User: How can a small helical binder grip a surface that mixes greasy side chains with charged and polar ones? The target is RNA polymerase subunit sigma-70 from Oscillospiraceae, possibly just one domain of it.

Target sequence: MEPMTPDQIKKLLQKYYDIPQMIDEELATIRHCQEERGKFSLSSPILSGLPTGKGSTSDQTANAAMRDNTIYFDRQIESCQKRIASLQEQRDWCQVALSTLGRAERRILELAYMGPKDRRQREKWSGRRPTWKEIAADTEYCDAGWVSQKADSLLKDLSDLSPQEVFSWIS

Starting binder: SLLEEIAAEMEANHAKNKAAYEAAKTAEELEAVYEEIKKTPAEQREQAKGLSLADRRALLDNIGLVVWLKMETKKKIKKLKQ

The two are predicted to dock like this:
Amino acid sequence: MEPMTPDQIKKLLQKYYDIPQMIDEELATIRHCQEERGKFSLSSPILSGLPTGKGSTSDQTANAAMRDNTIYFDRQIESCQKRIASLQEQRDWCQVALSTLGRAERRILELAYMGPKDRRQREKWSGRRPTWKEIAADTEYCDAGWVSQKADSLLKDLSDLSPQEVFSWIS
Amino acid sequence: SLLEEIAAEMEANHAKNKAAYEAAKTAEELEAVYEEIKKTPAEQREQAKGLSLADRRALLDNIGLVVWLKMETKKKIKKLKQ
């Protein structure tokens, strides 16, 4: 995994709390593909009792269409599995990255980029993203400009975190 | 359990290294702390290979603490050398 830029880290933080739901959606897609693949196989013309006599062009075309649909669902399942693995890696990296920060530093990034998944954040600002001035007040910093610069500095520090250090524990 | 044993060892090593970090007063002492922090993960990673993937993920907060102390030690070394 390549080192991330501060902008990429920001985008990753913005989706962090959504990752479990994103994984659940991929798993639901896999289950759907497995069901459709099974329905397609079971709904073949085997119930018509067609004789195995001389091959017909329409029989060959129907068999080719069934194989193509099976391949389609298998490819979709594989794609979903790859996306799940990628989402799990992103979640693991974020968990370590946030654990490298002090409480106030983590709070700044949570308030600035991570959205209203925290119940306290939802209640205090009615689900909206707080302004830099409000973040400064909540985190005991002097002003909005300093907090904004601190957030940028934190993203830069996280861009130096080696993904290899994280993933050597998992792979 | 193996997970609890590894977590306890990681926590003990972290406490030892954090105490050494706090006691260090020179850049040379901090460089020794930094090198000691770097040694610890390889042995613990080998032990962790006996865990399931889910159990290895349970160690991620402990890994974060180790990385945090490593980064803080390096920052303090740079500050003292300025």

Reply: It has to cover nonpolar groups while leaving polar ones with partners or access to water. All structures and mutation effects here are computed from a model of the interface, not measured.

User: What does Arg45→Gln do in the binder's second helix?

Reply: The starting binder has no reliable placement on the target, so Arg45 has no known partner. Predicted affinity stays about level. Removing this charge leaves the placement uncertain, and the starting design stays.

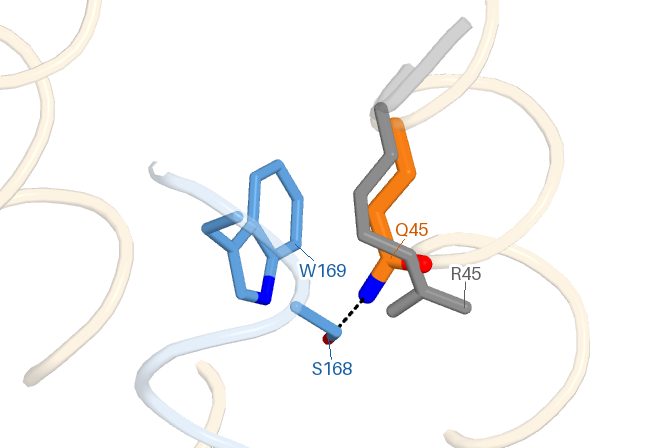
Arg45→Gln near target Ser168 and Trp169, with the old side chain gray, the new one orange and target residues blue. Throughout, dashed lines are the polar contacts of just the one model drawn; the description keeps to bonds found in a majority of the models.

User: And Leu53→Glu, in the third helix?

Reply: Leu53 likewise has no assignable contacts. The mutation is predicted to be tolerated. Glu53 rests against target Ile170, perhaps through its methylene groups, but brings no advantage and is not kept.

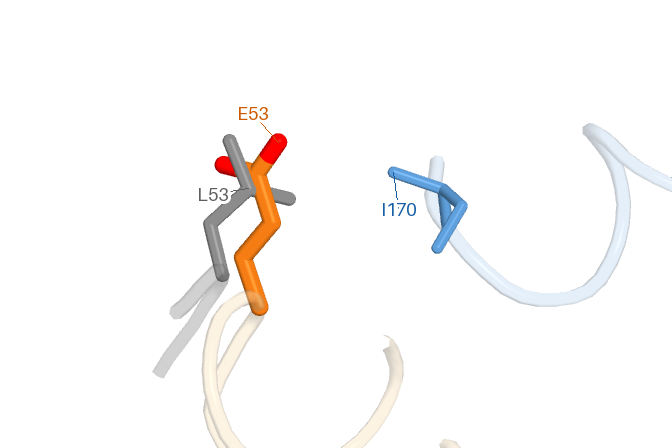
Leu53→Glu beside target Ile170.

User: What about Leu60→Ser, further along that helix?

Reply: Leu60's partners are also unresolved at this stage. The candidate is a poorer predicted binder and is dropped. It has no settled position either, though serine plausibly offers too little nonpolar surface.

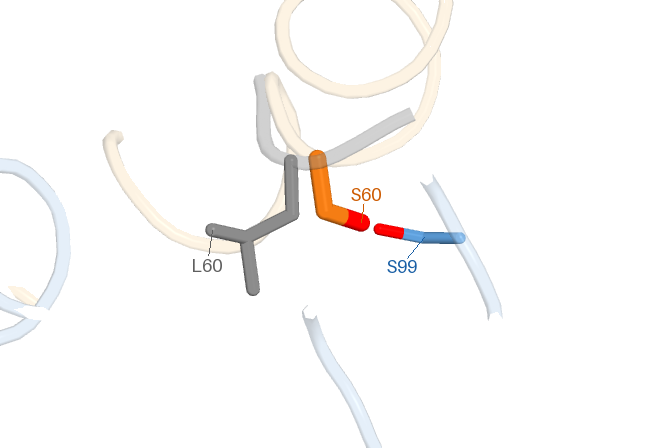
Leu60→Ser near target Ser99, with the old binder laid onto the new pose.

User: And Leu60→Arg?

Reply: Replacing the same leucine, predicted affinity falls, again without a dependable placement. Since both a small polar residue and a long charged one fare worse, the position probably favors hydrophobic character. Leucine stays.

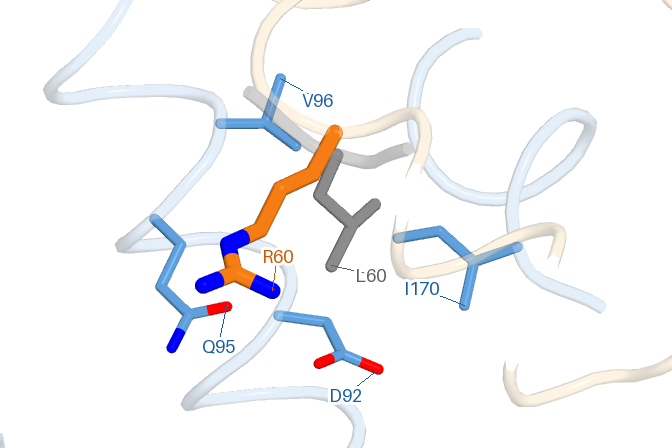
Leu60→Arg with target Asp92, Gln95, Val96 and Ile170.

User: How does Val67→Leu fare?

Reply: Val67, in the third helix, has no established contacts. Predicted binding is essentially unchanged. Leucine lies against target Leu161 and Glu165, but that contact apparently adds little, so the starting design remains the best so far.

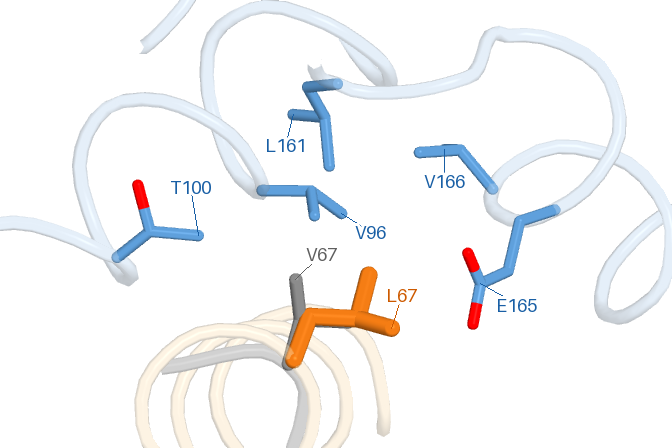
Val67→Leu with target Val96, Thr100, Leu161, Glu165 and Val166.

User: What about Arg45→Lys + Val67→Met?

Reply: Neither original residue has a defined partner. This candidate is a better predicted binder and becomes the best design so far. Lys45 hydrogen-bonds to target Ser168 and lies against it and Trp169, while Met67 meets target Leu161, Glu165 and Val166. Flexible methionine may fit that patch well, but neither mutation can be credited alone.

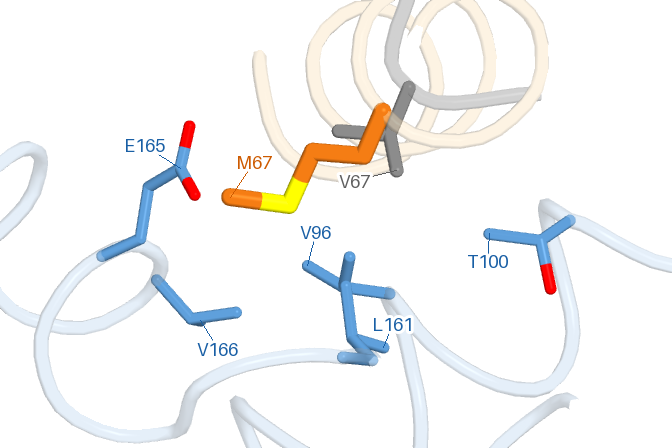
Val67→Met with target Val96, Thr100, Leu161, Glu165 and Val166.

User: What happens with Met67→Lys?

Reply: Met67 covers target Leu161, Glu165 and Val166. The mutation is predicted to diminish binding, and the placement becomes uncertain. Lysine is similarly long, but its charge probably suits the leucine and valine poorly, even with a glutamate nearby. Methionine stays.

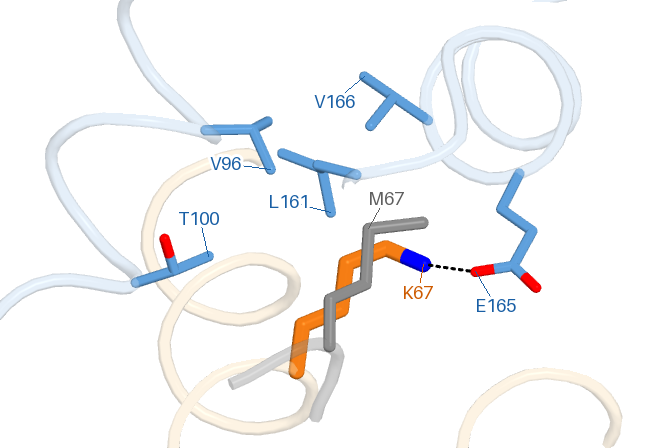
Met67→Lys with target Val96, Thr100, Leu161, Glu165 and Val166.

User: And Pro41→Glu, in the second helix?

Reply: Pro41 sits against target Trp169. Predicted affinity rises sharply, and Glu41 is carried forward. It touches the same tryptophan, so the contacts do not explain the gain. Removing proline may steady the helix, and glutamate may suit the surroundings.

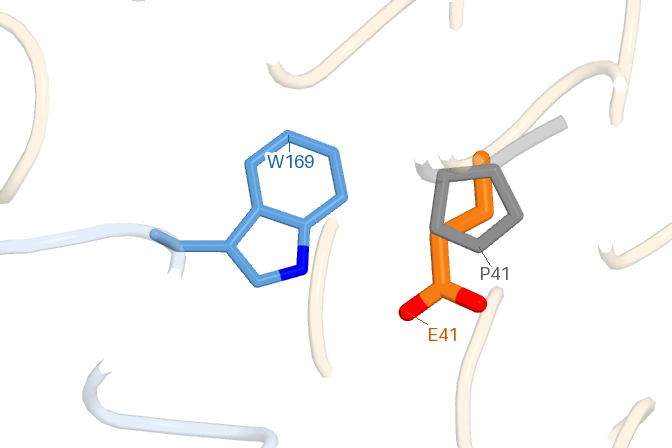
Pro41→Glu beside target Trp169.

User: What do Arg56→Met + Ile63→Trp do?

Reply: Both are in the third helix, where Arg56 hydrogen-bonds to the backbone of target Ser171 and Ile63 nestles against target Val96 and Trp169. The pair is predicted to be severely damaging and is discarded. No reliable placement remains. Methionine cannot donate that hydrogen bond and tryptophan may be too bulky, but their effects cannot be separated.

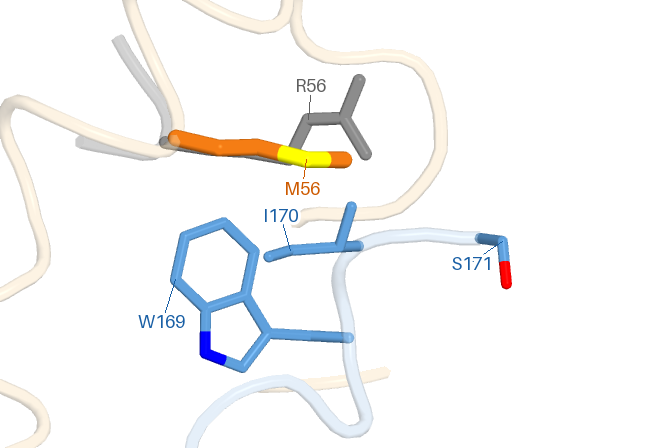
Arg56→Met with target Trp169, Ile170 and Ser171.

User: How about Glu41→Arg?

Reply: Glu41 leans on target Trp169. This is a far poorer predicted binder, so glutamate stays. Arg41 still touches Trp169 and hydrogen-bonds to the backbone of target Glu165, while binder Lys45 gains packing against target Ser168. However, binder Ile63 loses target Val96. The longer, positive side chain may shift the binder, suggesting that merely replacing proline is not enough.

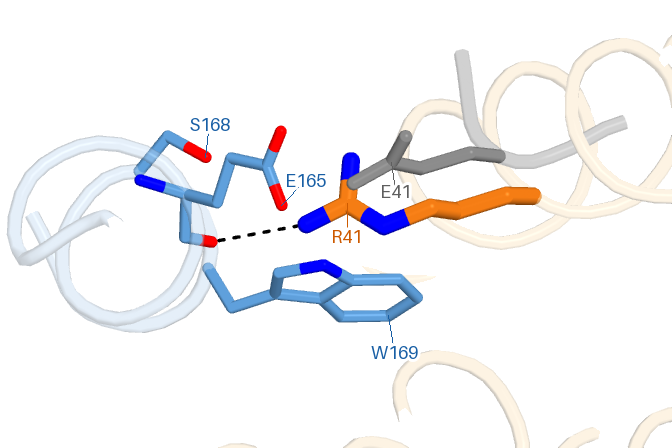
Glu41→Arg with target Glu165, Ser168 and Trp169.

User: And Leu53→Trp?

Reply: In the best design so far, Leu53 rests on target Ile170. Predicted affinity falls, and leucine is retained. Tryptophan only grazes Ile170, so its rigid ring probably fits less well than leucine or glutamate.

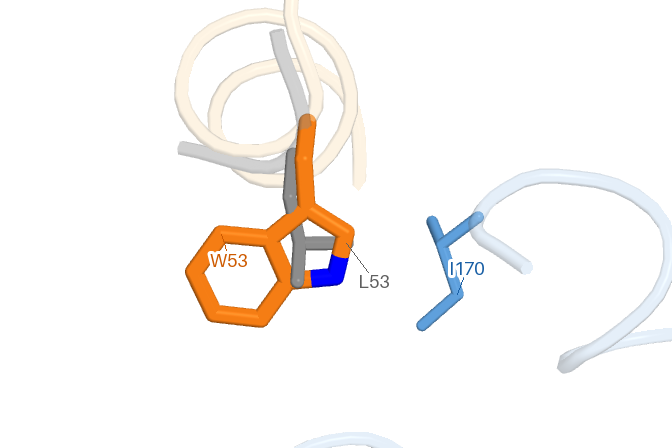
Leu53→Trp beside target Ile170.

User: What about Ala48→Gly + Asp61→Gln?

Reply: Ala48, in the second helix, touches target Trp169, and Asp61, in the third, hydrogen-bonds to target Ser99. The pair is predicted to be tolerated but is not adopted. Gly48 has no lasting contact and Gln61 just brushes Ser99, suggesting that neither original interaction is essential.

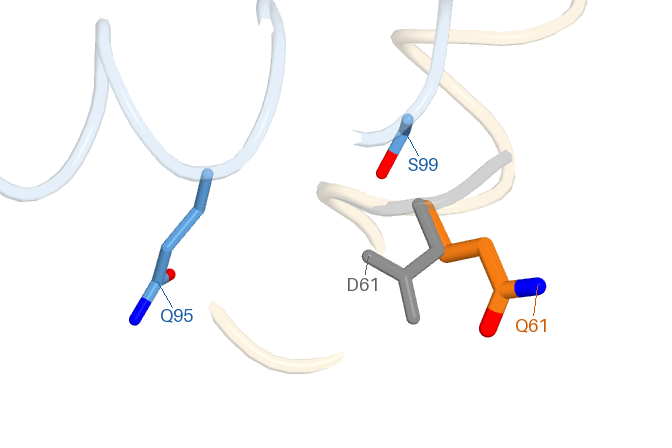
Asp61→Gln with target Gln95 and Ser99.

User: What does Tyr21→Leu do in the first helix?

Reply: Tyr21 makes no consistent contact with the target. The mutation is predicted to boost binding and joins the best design so far. Leu21 makes no such contact either, but binder Glu41 gains a hydrogen bond to target Trp169, and binder Lys45 and Arg56 gain packing against target Ser168 and Ile170, respectively. The effect seems indirect, perhaps through how the binder's helices sit together.

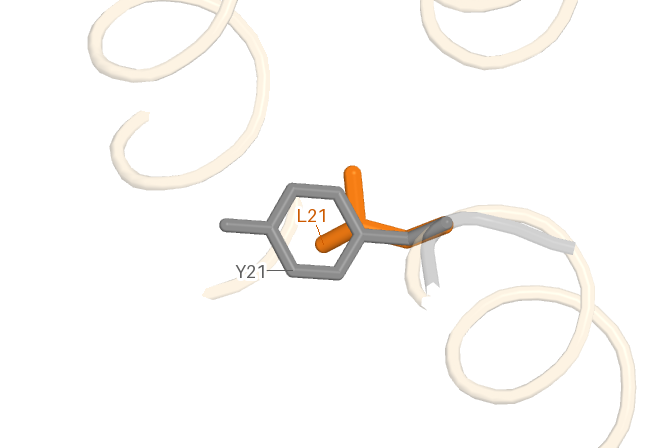
Tyr21→Leu, with no target residue close enough to be drawn.

User: And Gln44→Asn + Leu53→Glu?

Reply: Gln44, in the second helix, lies against target Trp169, and Leu53 against target Ile170. Predicted affinity holds about steady, so neither is kept. The shorter Asn44 hardly reaches Trp169, Glu53 maintains the Ile170 contact, and binder Arg56 adds hydrogen bonds to the backbones of both target residues. Gains and losses may cancel, or may all be small.

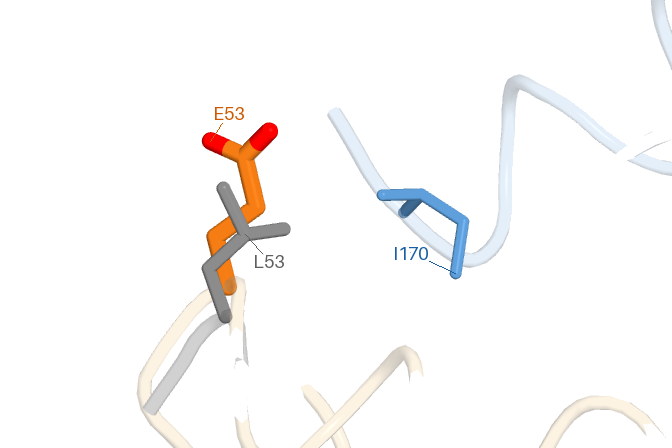
Leu53→Glu, from the paired mutation, beside target Ile170.

User: What about Leu53→Glu alone on the best design so far?

Reply: The leucine being replaced again touches target Ile170. The mutation is predicted to be neutral and is not adopted. Glu53 preserves that contact, and binder Arg56 makes the same added backbone bonds. Those bonds evidently bring no net gain, and shortening Gln44 seems to have cost little.

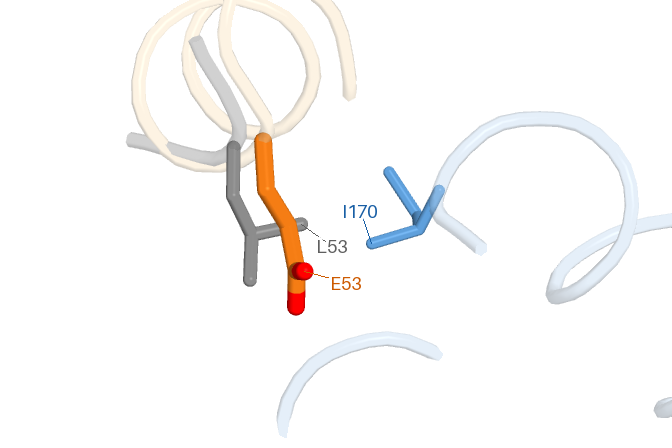
Leu53→Glu, as a single mutation, beside target Ile170.

User: How does Arg56→Lys fare?

Reply: Arg56 lies along target Ile170 and hydrogen-bonds to the backbone of target Ser171. The swap is predicted to be tolerated, with no advantage, so arginine stays. Lys56 keeps the Ile170 contact without the hydrogen bond. Binder Lys45, Ala48 and Arg57 lose packing against target Ser168, Trp169 and Ile170, respectively. The contacts do not explain why this costs so little.

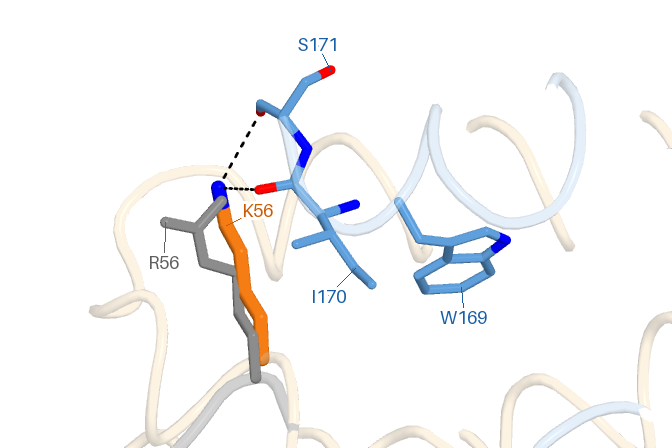
Arg56→Lys with target Trp169, Ile170 and Ser171.

User: And Arg57→Ile?

Reply: Arg57, in the third helix, touches target Gln88, Asp92 and Ile170 and forms a salt bridge with Asp92. Predicted affinity drops, and the mutation is rejected. Ile57 scarcely reaches Asp92 or Ile170, and binder Lys45 loses its packing against target Ser168. A short, neutral side chain probably cannot replace arginine's reach and charge.

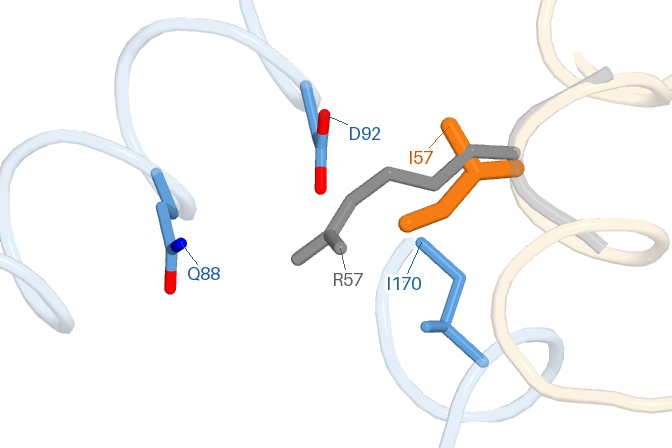
Arg57→Ile with target Gln88, Asp92 and Ile170.

User: Which design is best overall?

Reply: The one carrying Tyr21→Leu + Pro41→Glu + Arg45→Lys + Val67→Met. It is a far better predicted binder than the start, with a confidently modelled interface.

Final binder: SLLEEIAAEMEANHAKNKAALEAAKTAEELEAVYEEIKKTEAEQKEQAKGLSLADRRALLDNIGLVMWLKMETKKKIKKLKQ

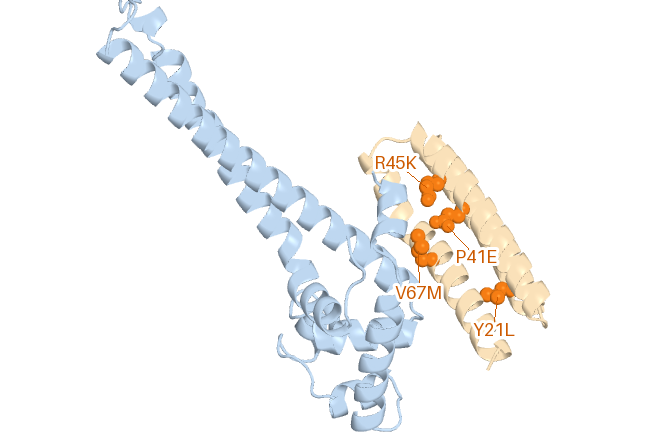
The whole final complex, with the target pale blue, the binder pale orange and the side chains that differ from the start as orange spheres.

User: What does this target want from a binder?

Reply: The predictions favor surrounding target Trp169, here with binder Met10, Glu41, Gln44, Lys45, Ala48 and Ile63. At binder position 41, glutamate is strongly preferred to proline or arginine.

They also favor nonpolar side chains along the third helix: binder Leu60 against target Val96 and Ile170, and Met67 against target Leu161. Binder Trp68 and Met71 extend this face to target Thr100 and Leu161, though neither is tested by mutation.

Positive side chains meet the target's acids. Binder Arg57 pairs with target Asp92, while the untested Lys70 and Lys75 pair with target Glu165 and Asp157. Binder position 53 accepts leucine or glutamate, and position 56 arginine or lysine. Away from the interface, leucine is favored over tyrosine at 21.

The predictions argue against tryptophan at binder position 53, isoleucine at 57, serine or arginine at 60, lysine at 67, and the combination of Met56 with Trp63.